# An antibody Fv against an archaeal Amphi-Trp domain-containing protein

The target was an Amphi-Trp domain-containing protein from Archaea.

Target sequence: METFDGDEAERRAVARHARDLADSGRYAADADVELTPEHVVVQLADAPEGSPADRWNWWLGALEVAHGGYAEFRLRNREE

Starting Fv, numbered sequentially along each chain: VH: QVQLQESGPGLVKPSETLSLTCTVSGFSVSLANLHWVRQAPGKGLEWLGVIFPDGIIIYNTPFTSRLTISVDTSKNQFSLKLSSVTAADTAVYYCARSFSGRFVHWGQGTLVTVSS VL: EIVLTQSPDFQSVTPKEKVTITCRASQSISSHLHWYQQKPDQSPKLLIKHASTLESGIPSRFSGSGSGTDFTLTINSLEAEDAATYYCQQQIDFPATFGQGTKLEIK

Structure prediction before any mutation:
């Protein structure tokens, strides 16, 4: 069940980065609404097939195209 | 069950604004990423832009100065306005919904002709 | 912007022949390449998702392959109703892009 365990750790990392993004105020300023878990779920579902981290980084790529300044919220593959 | 339908004038004069509405049923516009795609007669598909449930929009670069996409959640609709049109904007316009980076649900398309 | 280049632009084909259409991406897109069929006066219809997975309801004579930059759509034993224009598409990056299209006509 290595894949399941990896997915759980990545889901938690995505949740932490989503909270960091929400706390930064960047999303709220750009979207005029606060980031919600429901909106995050929609974007992860529209992302190309991949891990939770890949899907999160895809959506940050979209936000970077739309507004810029979202690179710092990307997930890293490895803790180095 | 899921349905998207484009509506609007089929003829628009040069320099005026092309305006289209996509009416959605079977899902809420507030829970989907919604796109406009067009196709000039005899030509390929051209992606115009997307609106996210939260109102964030990405426009394809050639259209950033002329294109506006908007949503009306109370009517379960989203719309396109393209200003300063020319004959090059004559096309069939499609609305579409994406899942997993691909377009699963499409409207039937509506032809808009730009002509004097 | 990721450019998708299809080949050929046009092909006149005989029923029951095997048809191969290619799509080349300007940079690696892994397997995030999708194929659509569009018949005259119809909206596009998803055929193959994620390079090689048939969409539900699509005949098994259609198949897709490839990864990275080079992708292939294959129609084994072409049927008359397969006369259409075929597009590849990606949205691993924005803007979403389509190939220029490949039109198949029946001889």
């Amino acid at each position: 069940m290595e894949t399941f365990d990896g997915d759980e750790a990545e889901r938690r990392a995505v949740a932490r980065h989503a909270r960091d993004l929400a706390d930064s105020g960047r999303y709220a300023a750009d979207a005029d609404v606060e980031l919600t878990p429901e909106h995050v779920v929609v974007q992860l579902a529209d992302a190309p097939e991949g891990s939770p981290a890949d899907r999160w980084n895809w959506w940050l790529g979209a936000l970077e195209v739309a507004h810029g300044g979202y690179a710092e919220f990307r997930l890293r593959n490895r803790e180095e | 069950q899921v349905q998207l339908q484009e509506s609007g004038p089929g003829l628009v004069k040069p320099s005026e604004t092309l305006s289209l509405t996509c009416t959605v049923s079977g899902f809420s516009v507030s829970l989907a990423n919604l796109h406009w795609v067009r196709q000039a007669p005899g030509k390929g598909l051209e992606w115009l832009g997307v609106i996210f449930p939260d109102g964030i929009i990405i426009y394809n670069t050639p259209f950033t100065s002329r294109l506006t996409i908007s949503v009306d959640t109370s009517k379960n609709q989203f719309s396109l306005k393209l200003s300063s049109v020319t004959a090059a904007d004559t096309a069939v316009y499609y609305c579409a919904r994406s899942f997993s980076g691909r377009f699963v649900h499409w409207g039937q398309g509506t032809l808009v002709t730009v002509s004097s | 912007e990721i450019v998708l280049t299809q080949s050929p632009d046009f092909q006149s084909v005989t029923p029951k022949e095997k048809v191969t259409i290619t799509c080349r991406a300007s940079q690696s897109i892994s397997s995030h390449l999708h194929w659509y069929q569009q018949k005259p006066d119809q909206s596009p219809k998803l055929l193959i998702k994620h390079a090689s997975t048939l969409e539900s309801g699509i005949p098994s004579r259609f198949s897709g392959s490839g990864s990275g930059t080079d992708f292939t759509l294959t129609i084994n034993s072409l049927e008359a109703e397969d006369a259409a224009t075929y597009y590849c598409q990606q949205q691993i990056d924005f803007p979403a892009t389509f190939g220029q299209g490949t039109k198949l006509e029946i001889k």

All structures and binding outcomes described here were predicted by computation rather than measured.

## Trial 1: light F94→I

Light F94→I was predicted to impair binding severely. In the starting design, which served as the first template, this CDR-L3 phenylalanine lay against W58, A62 and V65, a hydrophobic strip along one face of a target helix. With isoleucine, the Fv could not be placed reliably on the target, so there were no new contacts to interpret. Isoleucine is also hydrophobic, but its smaller, branched side chain presumably could not cover the strip as the phenyl ring had. The template kept F94.

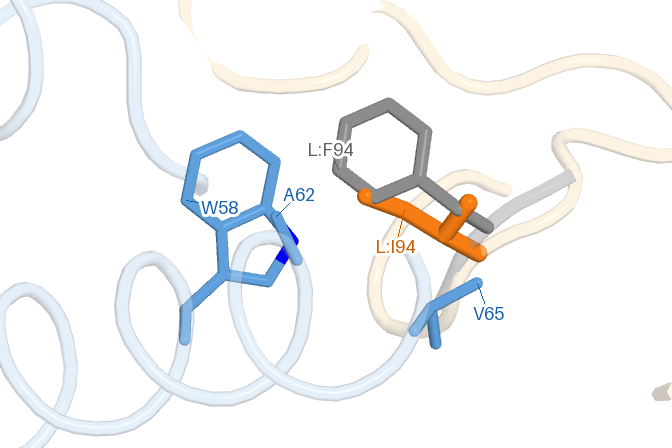
Light F94→I, with the old side chain in gray, the new one in orange and target W58, A62 and V65 in blue. Dashes in these pictures mark polar contacts in a single prediction; some don't hold up in repeat predictions, and the text doesn't count them.

## Trial 2: heavy I58→D

Following heavy I58→D, predicted binding to the target was sharply reduced. This CDR-H2 isoleucine had rested on target A62, V65 and A66, further along the same helix, and the variant gave no trustworthy model of the complex. Those side chains offer a carboxylate nothing in return for shedding its water, so aspartate likely added a desolvation cost to the loss of isoleucine's fit. The mutation was dropped.

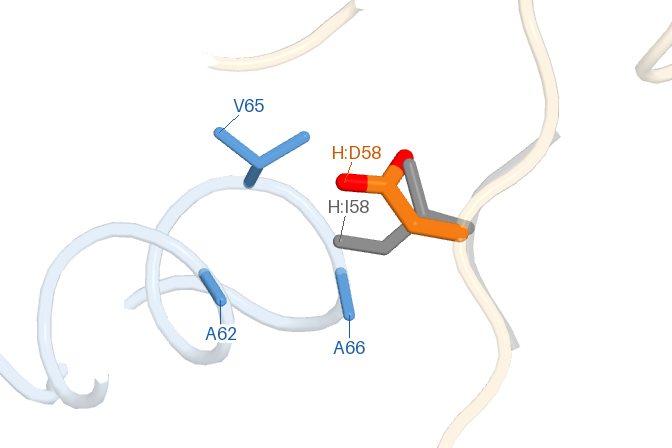
Heavy I58→D, superimposed on the template's pose beside target A62, V65 and A66.

## Trial 3: heavy N33→R

Under heavy N33→R, modelled binding was far better. The CDR-H1 asparagine had hydrogen-bonded to target Q43 and D46 and leaned against D46. Arginine still engaged both residues, now bonding to their backbones, forming a salt bridge with D46 and reaching target W58.

Its neighbours adjusted too. Heavy F52 picked up target W58, heavy D54 met A31, and heavy I56 exchanged Y27 and H67 for D30, while heavy S98 lost its hydrogen bond to D46. In this background, a long cationic side chain plausibly helped by pairing with the acid while lying against the tryptophan. The variant became the template.

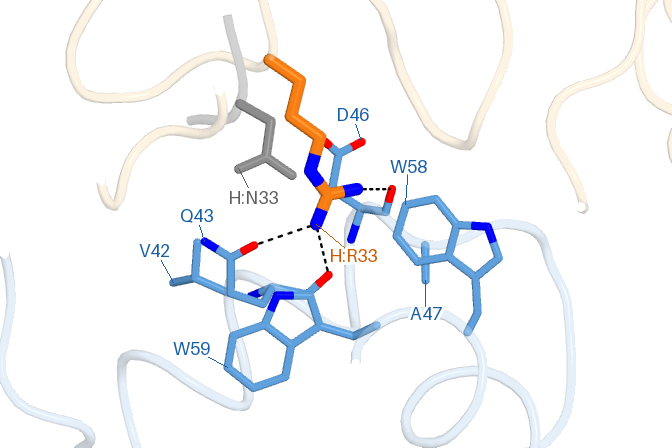
Heavy N33→R among target V42, Q43, D46, A47, W58 and W59.

## Trial 4: heavy I58→M

Heavy I58→M was predicted to weaken binding a great deal. Where isoleucine had fitted against target A62, V65 and A66, methionine left the binding mode uncertain. Since this mutation preserved hydrophobicity, the charge on aspartate could hardly be the whole story at this position. The shallow patch seemed to prefer the compact, β-branched shape of isoleucine to a longer, flexible chain. I58 stayed.

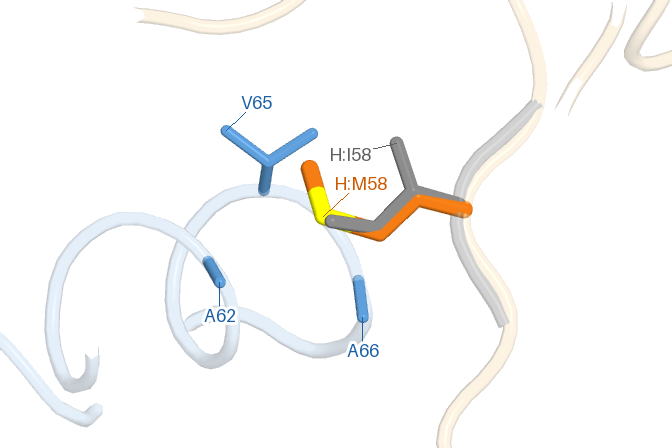
Heavy I58→M, overlaid on the template's pose with target A62, V65 and A66.

## Trial 5: light F94→M

Following light F94→M, computed binding was greatly reduced. In the current template the phenylalanine contacted target W58 and A62, whereas the methionine variant had no dependable placement. Methionine can often mould itself to a hydrophobic site, but it lacks a rigid, flat face to present to a tryptophan. Taken with the isoleucine result, this suggested that the shape of the ring mattered, and F94 was retained.

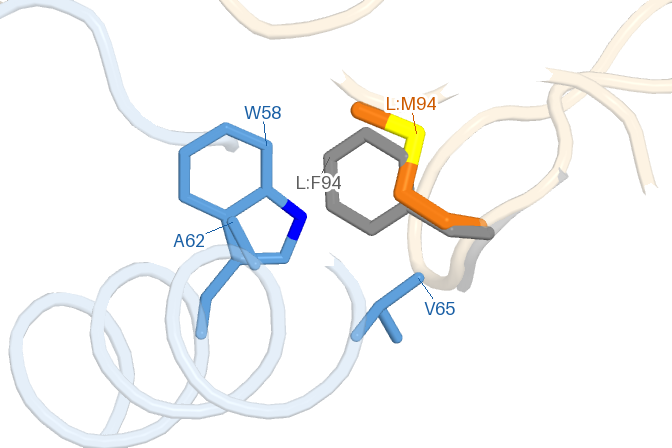
Light F94→M, set onto the template's pose near target W58, A62 and V65.

## Trial 6: heavy G55→L

With heavy G55→L, binding was predicted to be worse. The CDR-H2 glycine had only grazed target D32, and leucine found no consistent partner despite its size. Heavy D54 gained a hydrogen bond to target H39 but lost A31, and heavy I56 came away from D30 and A31. Glycine allows backbone angles that other residues resist, so leucine may have distorted the turn at its neighbours' expense. The template was unchanged.

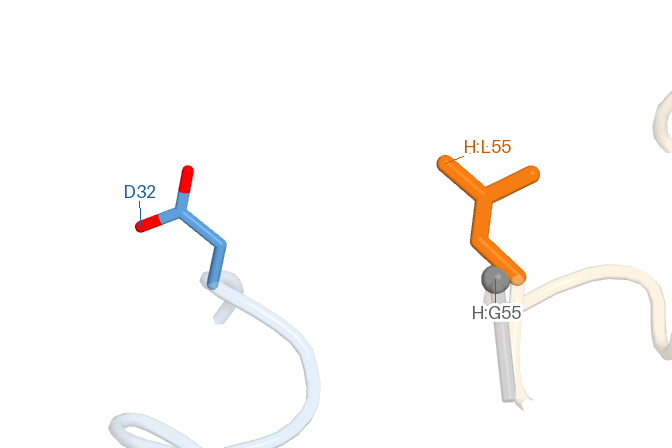
Heavy G55→L next to target D32.

## Trial 7: heavy F52→L

Heavy F52→L did serious harm to modelled binding. This CDR-H2 ring had sat against target W58 and A62, the same pair contacted by light F94. No convincing complex emerged with leucine, so the cause could only be inferred: a smaller aliphatic side chain may have left too much of the helix face uncovered. F52 was kept.

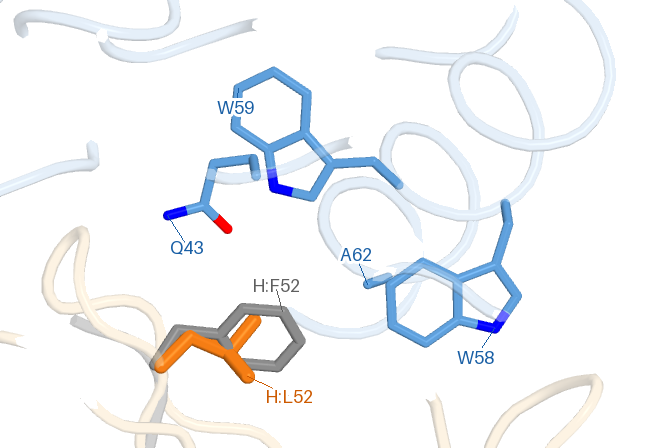
Heavy F52→L, superimposed on the template's pose with target Q43, W58, W59 and A62.

## Trial 8: heavy S100→R

Following heavy S100→R, predicted binding was enhanced. The CDR-H3 serine had held target D46 through main-chain hydrogen bonds and had also bonded to the backbone of A47. Arginine preserved the links to D46, bonded to the backbone of A45 instead of A47, and laid its long side chain along D46 and A47. Heavy F99 also came into contact with D46, and the backbone of light I92 gained a hydrogen bond to target W58.

The new positive charge sat close to target R55, but the extra packing and hydrogen bonding apparently outweighed any repulsion. R100 joined R33 in the template.

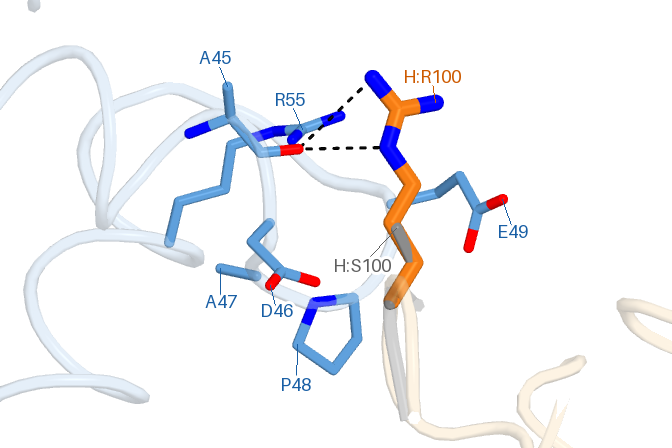
Heavy S100→R alongside target A45, D46, A47, P48, E49 and R55.

## Trial 9: light F94→Y

Under light F94→Y, modelled binding was worse. Tyrosine lay against target W58 and A62 just as phenylalanine had, so the contacts did not explain the loss. One possibility was that the hydroxyl became partly buried without a partner. The setback was milder than with isoleucine or methionine, consistent with a preference for an aromatic ring, ideally an unsubstituted one. The template kept phenylalanine.

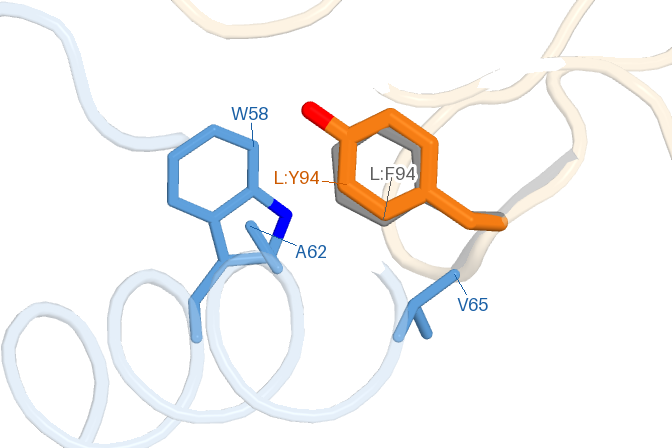
Light F94→Y with target W58, A62 and V65.

## Trial 10: heavy D54→G

Heavy D54→G was predicted to improve binding. The CDR-H2 aspartate had hydrogen-bonded to target Y27 and pressed against Y27 and A31. Glycine gave up those contacts and retained only the main-chain hydrogen bond with D32. Around it, however, heavy F52 reached target W59, the backbone of heavy P53 bonded to Q43, and heavy I56 regained H67. Further away, light H32 lost a hydrogen bond to the backbone of target E49.

Removing the side chain may have let the loop settle more snugly, and it also took a negative charge away from the vicinity of target D30 and D32. G54 was carried forward.

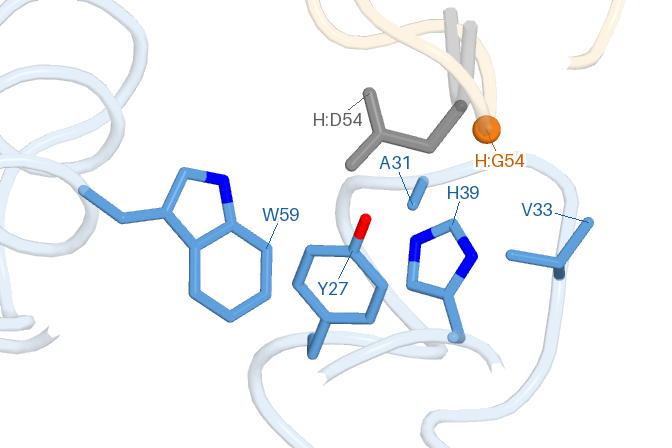
Heavy D54→G near target Y27, A31, V33, H39 and W59.

## Trial 11: heavy R33→N

Following heavy R33→N, a return to the starting residue, computed binding was essentially unaltered. Asparagine made just a hydrogen bond to target D46, giving up the salt bridge, the bonds to Q43 and the packing against D46 and W58. Heavy F52 also lost W59, heavy R100 no longer lay against D46, and light I92 lost its bond to W58.

These losses did not account for so level a result, especially after the large effect in trial 3. Perhaps heavy R100 and G54, both acquired since then, had made R33 less important, although their roles were not separated. The template retained R33.

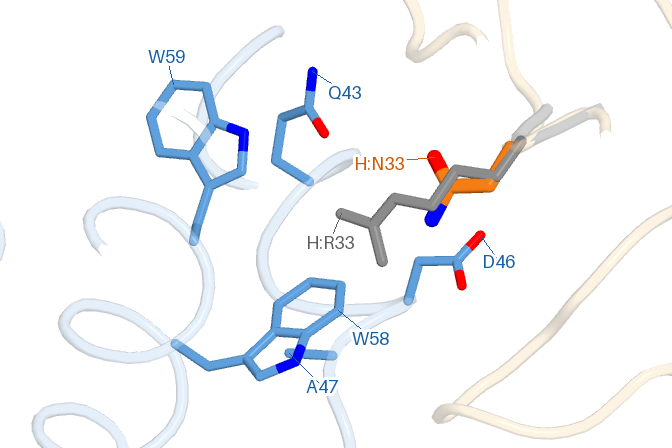
Heavy R33→N among target Q43, D46, A47, W58 and W59.

## Trial 12: heavy F52→V

Under heavy F52→V, predicted binding was far worse. The phenylalanine by now spanned target W58, W59 and A62, while valine made no lasting contact with the target. Other interactions went with it: heavy R33 lost its bond to the backbone of D46, heavy G54 its bond with D32, and heavy I56 its contact with D30. Together with the leucine result, this suggested that the large ring both covered the helix and helped seat the surrounding loops. The mutation was discarded.

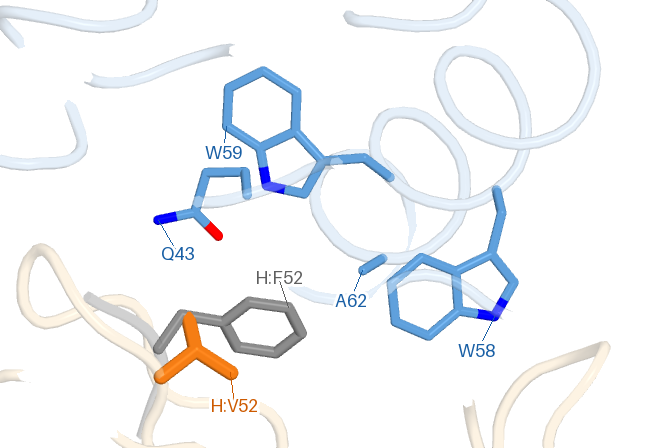
Heavy F52→V beside target Q43, W58, W59 and A62.

## Trial 13: heavy R102→K

Heavy R102→K made little difference to predicted binding. The CDR-H3 arginine had formed a salt bridge with E49 in a target loop, and lysine formed one too. A positive charge within reach seemed sufficient, with no evident need for the guanidinium group. The template stayed with R102.

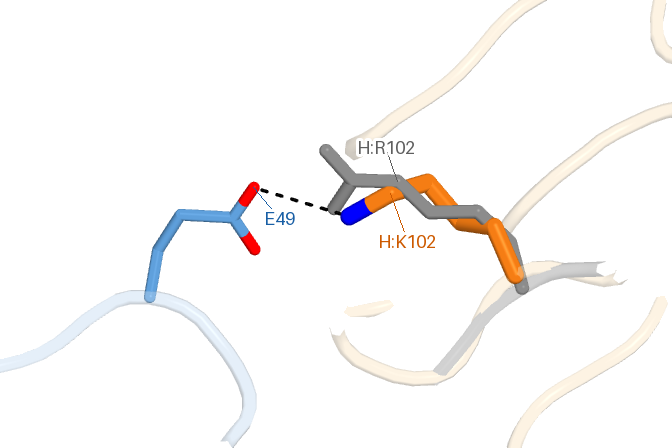
Heavy R102→K opposite target E49.

## Trial 14: light H50→R

Following light H50→R, modelled binding was about the same. The CDR-L2 histidine had rested against target E49. Arginine kept that contact and added a salt bridge, but light H32 lost its own packing against E49. The two changes may have cancelled, or a second cation may have offered little to a glutamate already paired with heavy R102. H50 remained.

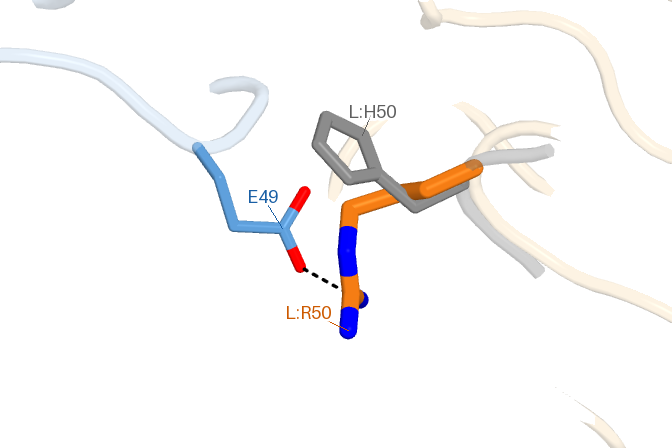
Light H50→R beside target E49.

## Trial 15: heavy I57→V

With heavy I57→V, binding was predicted to be largely unaffected. Both residues merely brushed target A66. Although this CDR-H2 position lay between heavy I56 and I58, two well-engaged isoleucines, it hardly took part in the interface, which likely explained why losing a single carbon mattered so little. I57 was left in place.

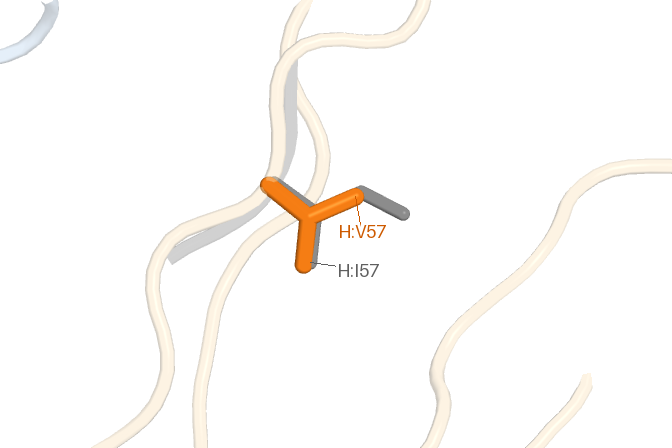
Heavy I57→V, with no target residue near enough to be drawn.

## The final design

The best design overall was the template established in trial 10. It carried heavy N33→R, D54→G and S100→R with an unchanged light chain. Its interface was modelled with confidence, and it was predicted to bind far better than the starting Fv.

Final Fv: VH: QVQLQESGPGLVKPSETLSLTCTVSGFSVSLARLHWVRQAPGKGLEWLGVIFPGGIIIYNTPFTSRLTISVDTSKNQFSLKLSSVTAADTAVYYCARSFRGRFVHWGQGTLVTVSS VL: EIVLTQSPDFQSVTPKEKVTITCRASQSISSHLHWYQQKPDQSPKLLIKHASTLESGIPSRFSGSGSGTDFTLTINSLEAEDAATYYCQQQIDFPATFGQGTKLEIK

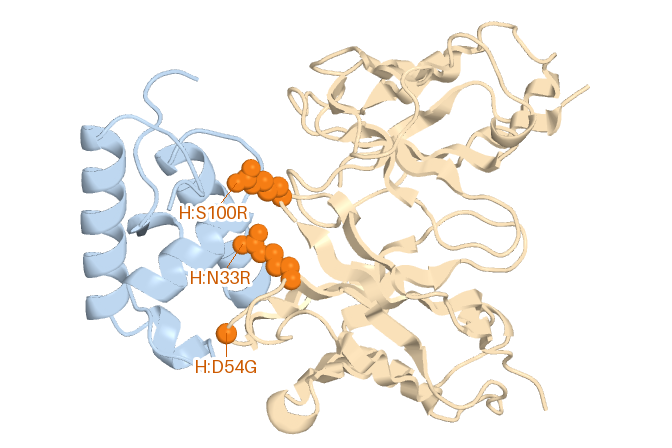
The final complex, with the target in pale blue, the Fv in pale orange and the side chains that differ from the start as orange spheres.

## What this target wants from a binder

The predictions favoured closely fitted hydrophobic side chains on the target helix face running from W58 to A66: phenylalanine at heavy 52 and light 94, and isoleucine at heavy 58. Heavy I56 extended that packing to target Y27, L63 and H67, though it was never varied.

The polar side of the interface centred on target D46 and E49. Arginine at heavy 100 was favoured beside D46, as was arginine at heavy 33, whose large early advantage had faded once heavy R100 and G54 were present. At heavy 102, arginine and lysine served about equally as partners for E49, and another cation at light 50 brought no clear predicted gain. In the CDR-H2 turn, glycine was preferred to aspartate at heavy 54 and to leucine at heavy 55.

By these predictions, the changes to avoid were aliphatic replacements for either phenylalanine, a hydroxyl on the ring at light 94, an acidic or long flexible side chain at heavy 58, and added bulk in the CDR-H2 turn.